# Nanobody variants against a DUF1491 family protein

The target is a DUF1491 family protein from Hyphomicrobiales.

Target sequence: MRLKSAIFVSALLRRAQVEGAYGVVVRRGSEEAGAIFVKASRLDGTAALYGPAPQSAFDEGAPGDRLFSVLVEPGRPEADADARIARELKFDPDIFVVEIEDRDGRHFLDLAKE

Starting nanobody (VHH), numbered sequentially along the chain: QVQLQESGGGLVQAGDSLRLSCAASGRTLRIKNMGWFRQAPGKEREFVAGIQLLLDDTHYADFVKGRFTISRDNVKNTVYLQMNSLKPEDTAVYYCAASRLLDDTIKLRDVAYWGQGTQVTVSS

The predicted pose of the binder on its target:
């Protein structure tokens, strides 16, 4: 059984806070199943973007876990992550967008291996 | 640590136009929405217009549609409210507002930063 999106997001923000990073929900999506996108900002003008991993990655990952893939690589200009978020919002207005600010670029997600 | 500075208010006659400006300074990277509220004496502060900075989507209160236009200058972190066909009922203090949310509009409860306000007075 998979956590509701709103609960996953709350836990993510708590984890970030415990680790000394700053996290905030900047777009609240569908509480049950909204896709989750996480922008990890380094506060130096760069950011990465993470989104739901492809279905094929779940066949290789732990059952029931939420895995993420890199949509915008770390070190890219923040505008690249913002542009990708804009496209995702136009496609699906029910997504969550979470921002995590951390000088080391930490995101606290489980990433798909591919 | 965001500062919002309004300008462009003043005294005009009914039918005139005014252009309000709001310049944002400080740590503006987290501002996702900017817009305008207004407050007439003895009334509640009410939404006028907003622009979502990621998509440039605009939203207007019903009472101002067709008369006011919100826009922004991408380079200067500045938003503008062009107010045409002004009426005495538009007399109010106009406040710049900024939100950290990517919502389609700005709700009063979600405003993170306010300007100090600029007076617009429309005489008949």
């Amino acid at each position: 059984m998979r956590l509701k999106s709103a609960i996953f997001v709350s836990a993510l923000l708590r984890r970030a806070q415990v680790e000394g990073a700053y996290g905030v929900v900047v777009r609240r999506g569908s509480e049950e199943a909204g896709a989750i996108f996480v922008k990890a900002s380094r506060l130096d003008g760069t950011a990465a973007l993470y989104g739901p991993a492809p279905q094929s990655a779940f066949d290789e990952g732990a059952p029931g876990d939420r895995l993420f893939s890199v949509l915008v690589e770390p070190g890219r200009p923040e505008a690249d992550a913002d542009a990708r978020i804009a496209r995702e919002l136009k496609f699906d207005p029910d997504i969550f967008v979470v921002e995590i600010e951390d000088r080391d670029g930490r995101h606290f997600l489980d990433l798909a291996k591919e | 640590q965001v500062q919002l500075q309004e300008s462009g208010g003043g005294l005009v006659q009914a039918g005139d136009s005014l252009r309000l400006s709001c310049a944002a300074s400080g740590r503006t990277l987290r501002i996702k929405n900017m817009g305008w509220f207004r407050q007439a004496p003895g009334k509640e502060r009410e939404f006028v217009a907003g622009i979502q900075l990621l998509l440039d989507d605009t939203h207007y209160a019903d009472f101002v549609k067709g008369r006011f236009t919100i826009s922004r200058d991408n380079v200067k972190n500045t938003v503008y409210l062009q107010m045409n066909s002004l009426k005495p009922e538009d007399t109010a203090v106009y406040y710049c507002a900024a939100s950290r949310l990517l919502d389609d509009t700005i709700k009063l409860r979600d405003v993170a930063y306010w300007g100090q306000g600029t007076q617009v007075t429309v005489s008949s």

All structures and binding outcomes described here are computed predictions, not experimental measurements.

## The target helix and the E101 region

Carrying L55M in CDR2, the binder is essentially unchanged in predicted binding relative to the parent, which at this point is the starting design. Binder L55 rests against A86 and K90 on a target helix, and methionine keeps these contacts while also reaching L89. Either nonpolar side chain appears adequate here, and the parent retains leucine.

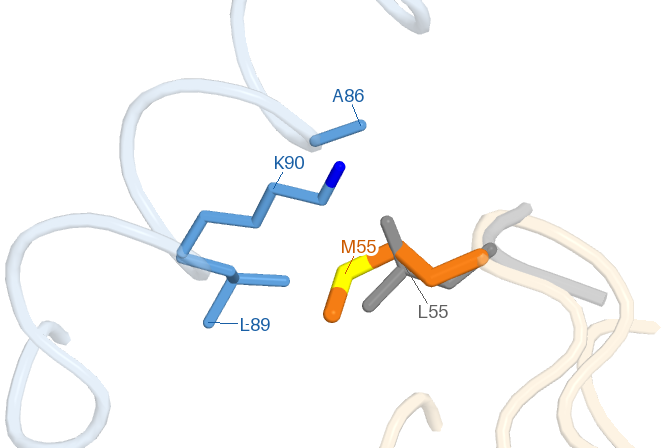
L55M beside target A86, L89 and K90, with the old side chain in gray, the new one in orange and target residues in blue. The close-ups each come from a single predicted structure, whose polar contacts are dashed; only those that persist from model to model count as bonds in the text.

For the CDR1 edit R30W, predicted binding worsens. Binder R30 forms a salt bridge with target E101, whereas the tryptophan variant cannot be placed on the target with confidence. The edit removes a charge and adds a rigid ring system at once, so this variant alone cannot show which matters. It is not kept.

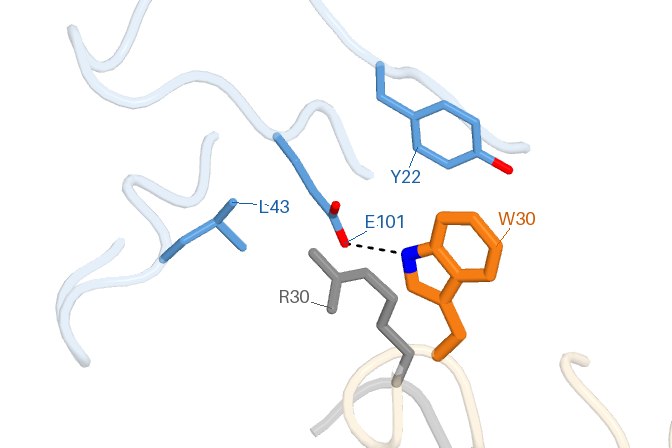
R30W with target Y22, L43 and E101.

Swapped into the parent, L54T in CDR2 is predicted to impair binding severely. Binder L54 lies against D82, I85 and A86 of the target helix, and with threonine the modelled complex becomes uncertain. A shorter, more polar side chain probably cannot cover this surface as leucine does. L54 stays.

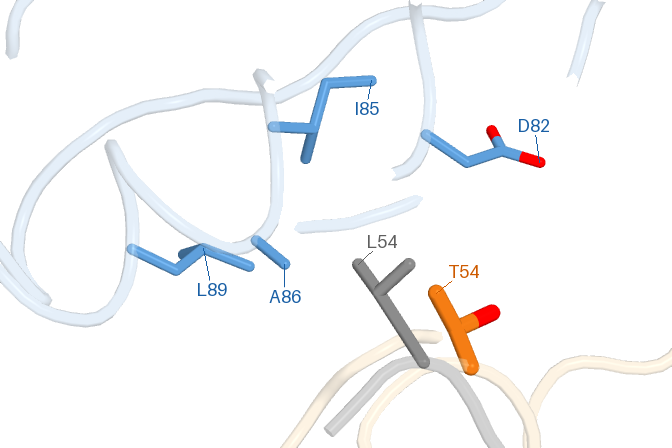
L54T with target D82, I85, A86 and L89.

## CDR3 and the strand around target V26

With L101I in CDR3, the binder is greatly impaired in predicted binding relative to the parent. Binder L101 makes a nonpolar contact with V26 on a target strand, but the isoleucine variant yields no reliable binding mode. Isoleucine is a leucine isomer that branches closer to the backbone, which suggests that shape matters here beyond hydrophobicity. The edit is dropped.

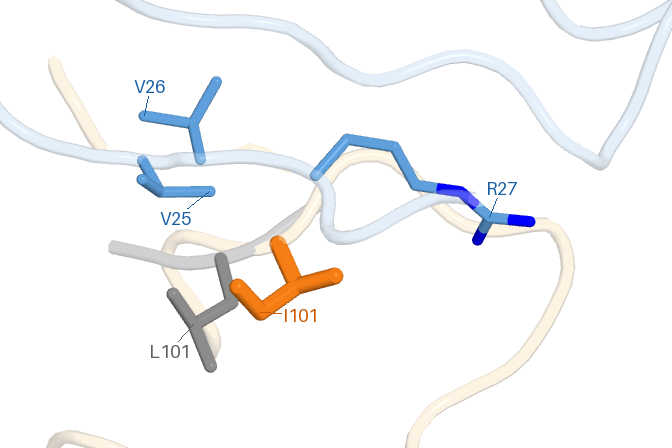
L101I with target V25, V26 and R27.

The next edit is D103W, also in CDR3, and predicted binding falls sharply. Binder D103 only grazes target R27, and the tryptophan variant has no dependable placement. So slight a contact does not explain the loss, although a large ring might disturb the loop or its neighbors. The parent keeps D103.

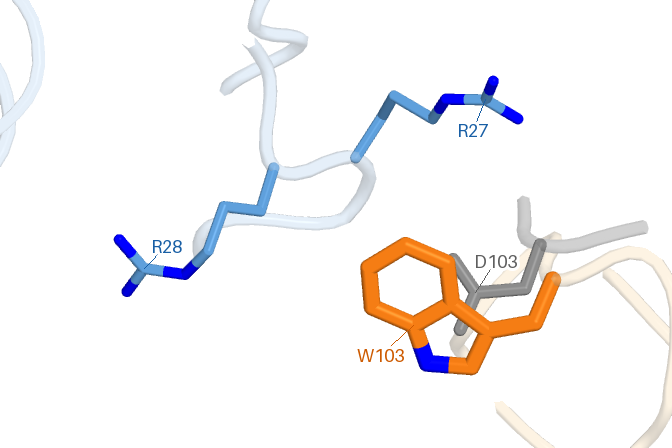
D103W, with the variant laid onto the earlier design's pose, beside target R27 and R28.

Introduced into the parent, L101E is expected to weaken binding substantially. The model no longer settles on a position for the binder. Glutamate would bring a charge to the spot where leucine meets target V26, and shedding its water beside a nonpolar side chain is likely to be costly. The edit is discarded.

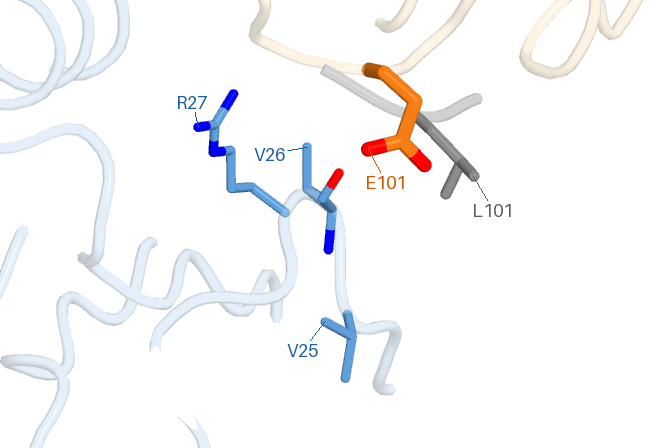
L101E with target V25, V26 and R27.

## Contacts with target E101, V26 and the helix

Bearing R30F, the binder is predicted to bind far less well than the parent. The arginine's salt bridge to target E101 is removed, and no trustworthy complex emerges. Like tryptophan, phenylalanine brings a bulky ring to a position that faces a charged group, which may be the shared difficulty. R30 is retained.

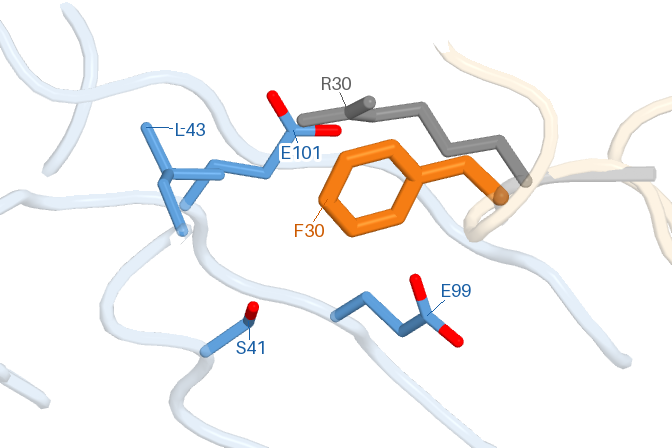
R30F with target S41, L43, E99 and E101.

In the case of L101N, predicted binding worsens greatly, and the binder's placement is unresolved. Asparagine is close to leucine in outline and has no charge, but its polar amide is a poor partner for target V26. Together with L101I, this suggests that the position is sensitive to both nonpolar character and shape. Leucine remains.

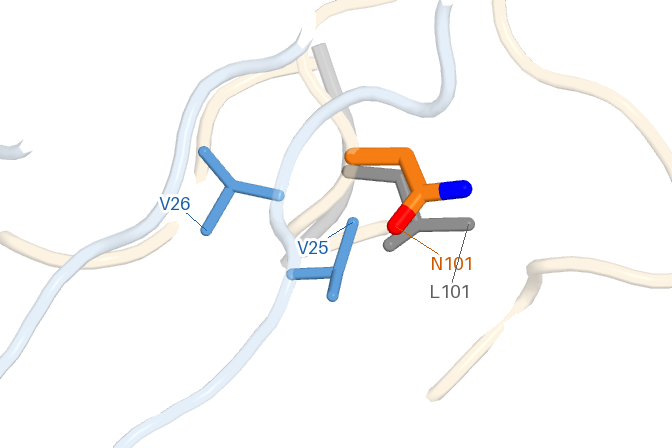
L101N with target V25 and V26.

Placed in the parent, L54H causes a large drop in predicted binding. Leucine's contacts with target D82, I85 and A86 give way to an uncertain model. The flat, polar imidazole could in principle hydrogen-bond to D82, but it seems a poor substitute for an aliphatic group against this helix. The edit is not adopted.

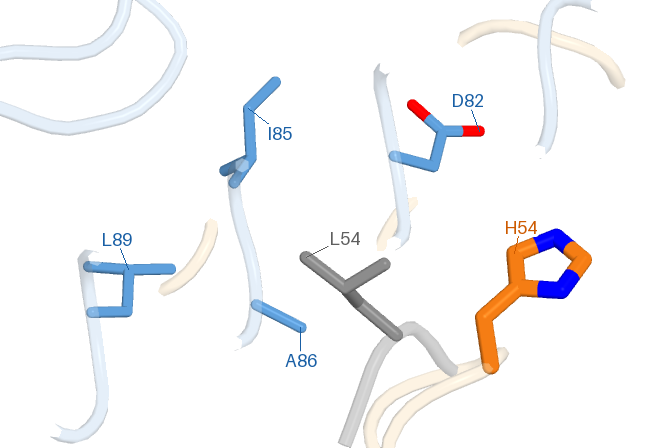
L54H, with the variant laid onto the earlier design's pose, beside target D82, I85, A86 and L89.

## CDR1 and target K39

Carrying K32Y in CDR1, the binder is greatly improved in predicted binding relative to the parent. Binder K32 forms a salt bridge with target E99 but also sits close to the like charge of target K39. Tyrosine gives up the bridge, lays its ring against target V26 and hydrogen-bonds to K39. Replacing a repulsion with a hydrogen bond while covering nonpolar surface plausibly accounts for the gain.

Other contacts shift too. Binder R30 moves from target E101 to a salt bridge with D82, which brings it near the positive K39, and binder R100 pairs with E101 instead. Binder L54 loses contact with target D82, as does binder L102 with target V97. The K32Y variant becomes the parent.

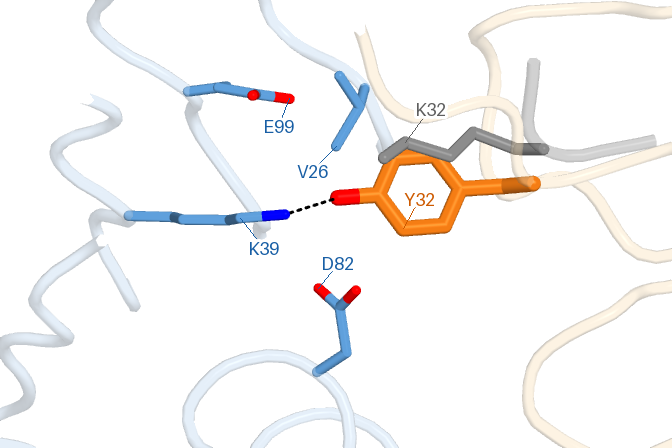
K32Y with target V26, K39, D82 and E99.

For L29G, also in CDR1, predicted binding improves. Binder L29 only brushes target L43 and E101, and the glycine is similarly marginal beside K39 and E78. The clearer difference is at binder R30, which leaves target D82 and the repulsive K39 and recovers its salt bridge with E101. Glycine may give the loop room or flexibility to settle. The parent is now K32Y/L29G.

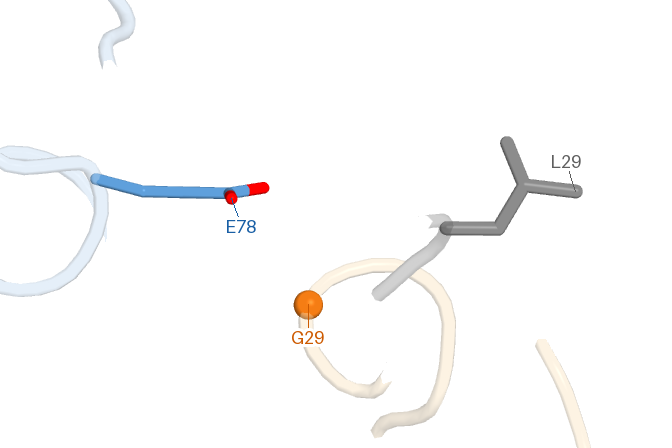
L29G, with the old binder laid onto the new pose, beside target E78.

## Nonpolar contacts of CDR2 and CDR3

Swapped into this parent, L54M strongly impairs predicted binding. Binder L54 now touches target D82 and I85, and methionine keeps these while adding A86, so the contacts do not explain the loss. With threonine and histidine also disfavored, the helix may prefer leucine's particular branched shape. The edit is not carried forward.

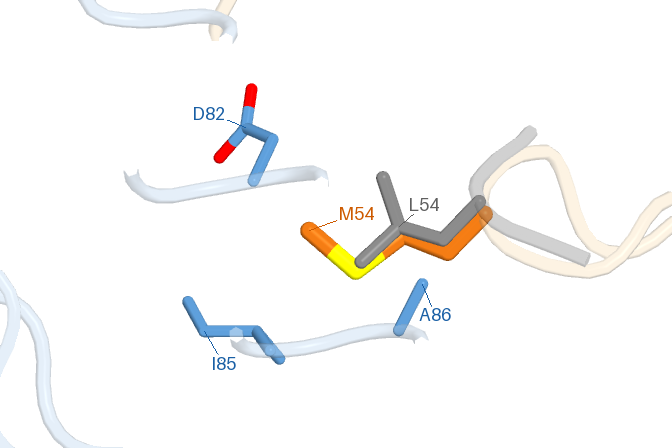
L54M with target D82, I85 and A86.

With L101W, the binder is weaker than the parent in predicted binding. Tryptophan spreads beyond target V26 to V25 and R28, but its neighbors lose contacts. The salt bridges from binder R100 to target E101 and from binder D104 to target R27 disappear, and binder L102 no longer rests against V26. The larger ring seems to gain its own contacts by displacing the rest of CDR3. L101 is kept.

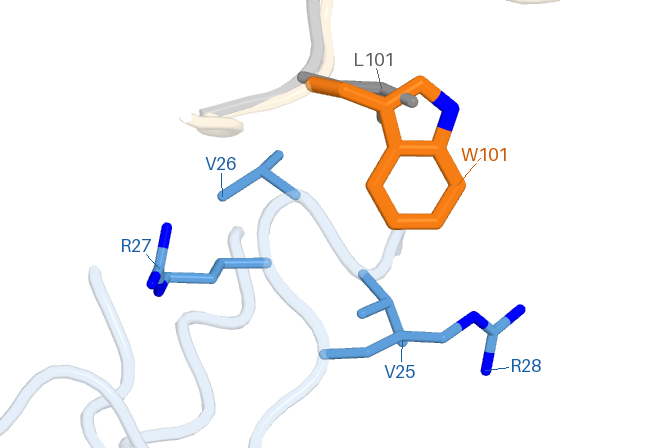
L101W with target V25, V26, R27 and R28.

At the adjacent CDR3 position the edit is L102M, and predicted binding improves. Both residues make a backbone-to-backbone hydrogen bond with target V26 and a backbone hydrogen bond to target R27. The leucine side chain touches V26 and L89, whereas methionine touches V26, R27, I85 and V97. Its longer, flexible chain probably fits better between the target's strands and helix while leaving the backbone pairing intact. The parent becomes K32Y/L29G/L102M.

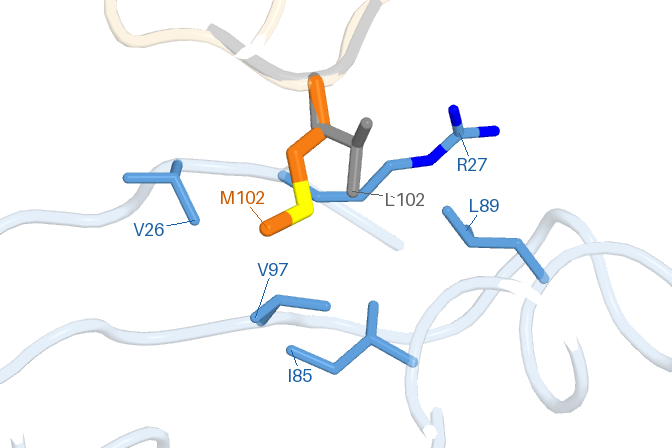
L102M with target V26, R27, I85, L89 and V97.

## Charged positions in CDR1 and CDR3

Introduced into the parent, R30S does not appreciably alter predicted binding. The salt bridge with target E101 is reduced to a glancing contact, so that bridge appears dispensable in this background. The losses with tryptophan and phenylalanine may therefore reflect aromatic bulk more than missing charge, although those edits were made in the starting design. The parent keeps R30.

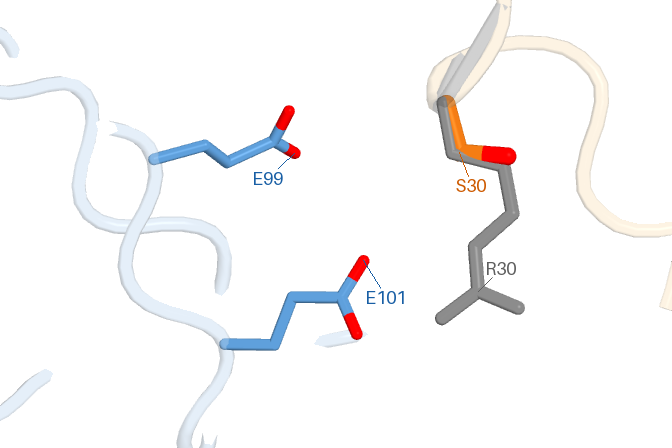
R30S with target E99 and E101.

Carrying D103Y, the binder is impaired in predicted binding relative to the parent. Binder D103 is at the fringe of target V26 and R27, whereas tyrosine lies against R27 and hydrogen-bonds to the backbone of target R28. However, binder D104 loses its salt bridge with R27. The ring may compete with D104 for that arginine, which could also apply to D103W. The edit is set aside.

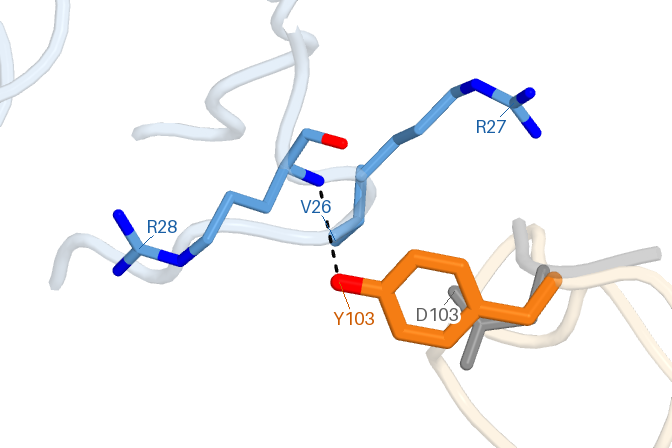
D103Y with target V26, R27 and R28.

## The interface as a whole

The best design overall is K32Y/L29G/L102M. It is predicted to bind far better than the starting design, and its interface is modelled with confidence.

Final sequence: QVQLQESGGGLVQAGDSLRLSCAASGRTGRIYNMGWFRQAPGKEREFVAGIQLLLDDTHYADFVKGRFTISRDNVKNTVYLQMNSLKPEDTAVYYCAASRLMDDTIKLRDVAYWGQGTQVTVSS

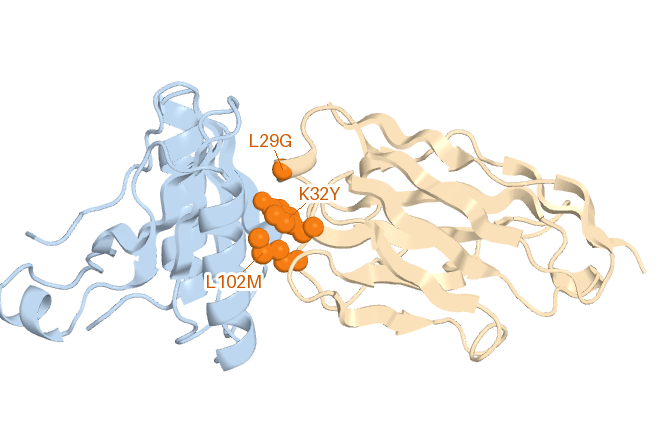
The whole final complex, with the target in pale blue, the binder in pale orange and the side chains that differ from the start as orange spheres.

The predictions favor a binder built around target V26, which is covered by binder Y32, L101 and M102. At position 102 they favor a flexible nonpolar side chain that reaches target I85 and V97 while the backbone pairs with the strand. At position 101, leucine is preferred over every alternative tried. Against the target helix, position 54 likewise favors leucine, whereas position 55 accepts leucine or methionine beside A86 and K90.

Near target K39, the predictions favor a neutral aromatic hydrogen-bonding residue over lysine at position 32; in the final model, Y32 bonds to both K39 and E99. Glycine is favored over leucine at position 29, where the backbone also bonds to K39. Complementary charges surround this core, with binder R100 pairing with target E99 and E101, and binder D104 with target R27. Position 30 can be arginine or serine.

The predictions argue against large aromatic residues at positions 30 and 103, polar or charged residues at 101, and even conservative replacements of L54 or L101. Added contacts are no guarantee of better predicted binding, particularly when they come at the expense of neighboring salt bridges.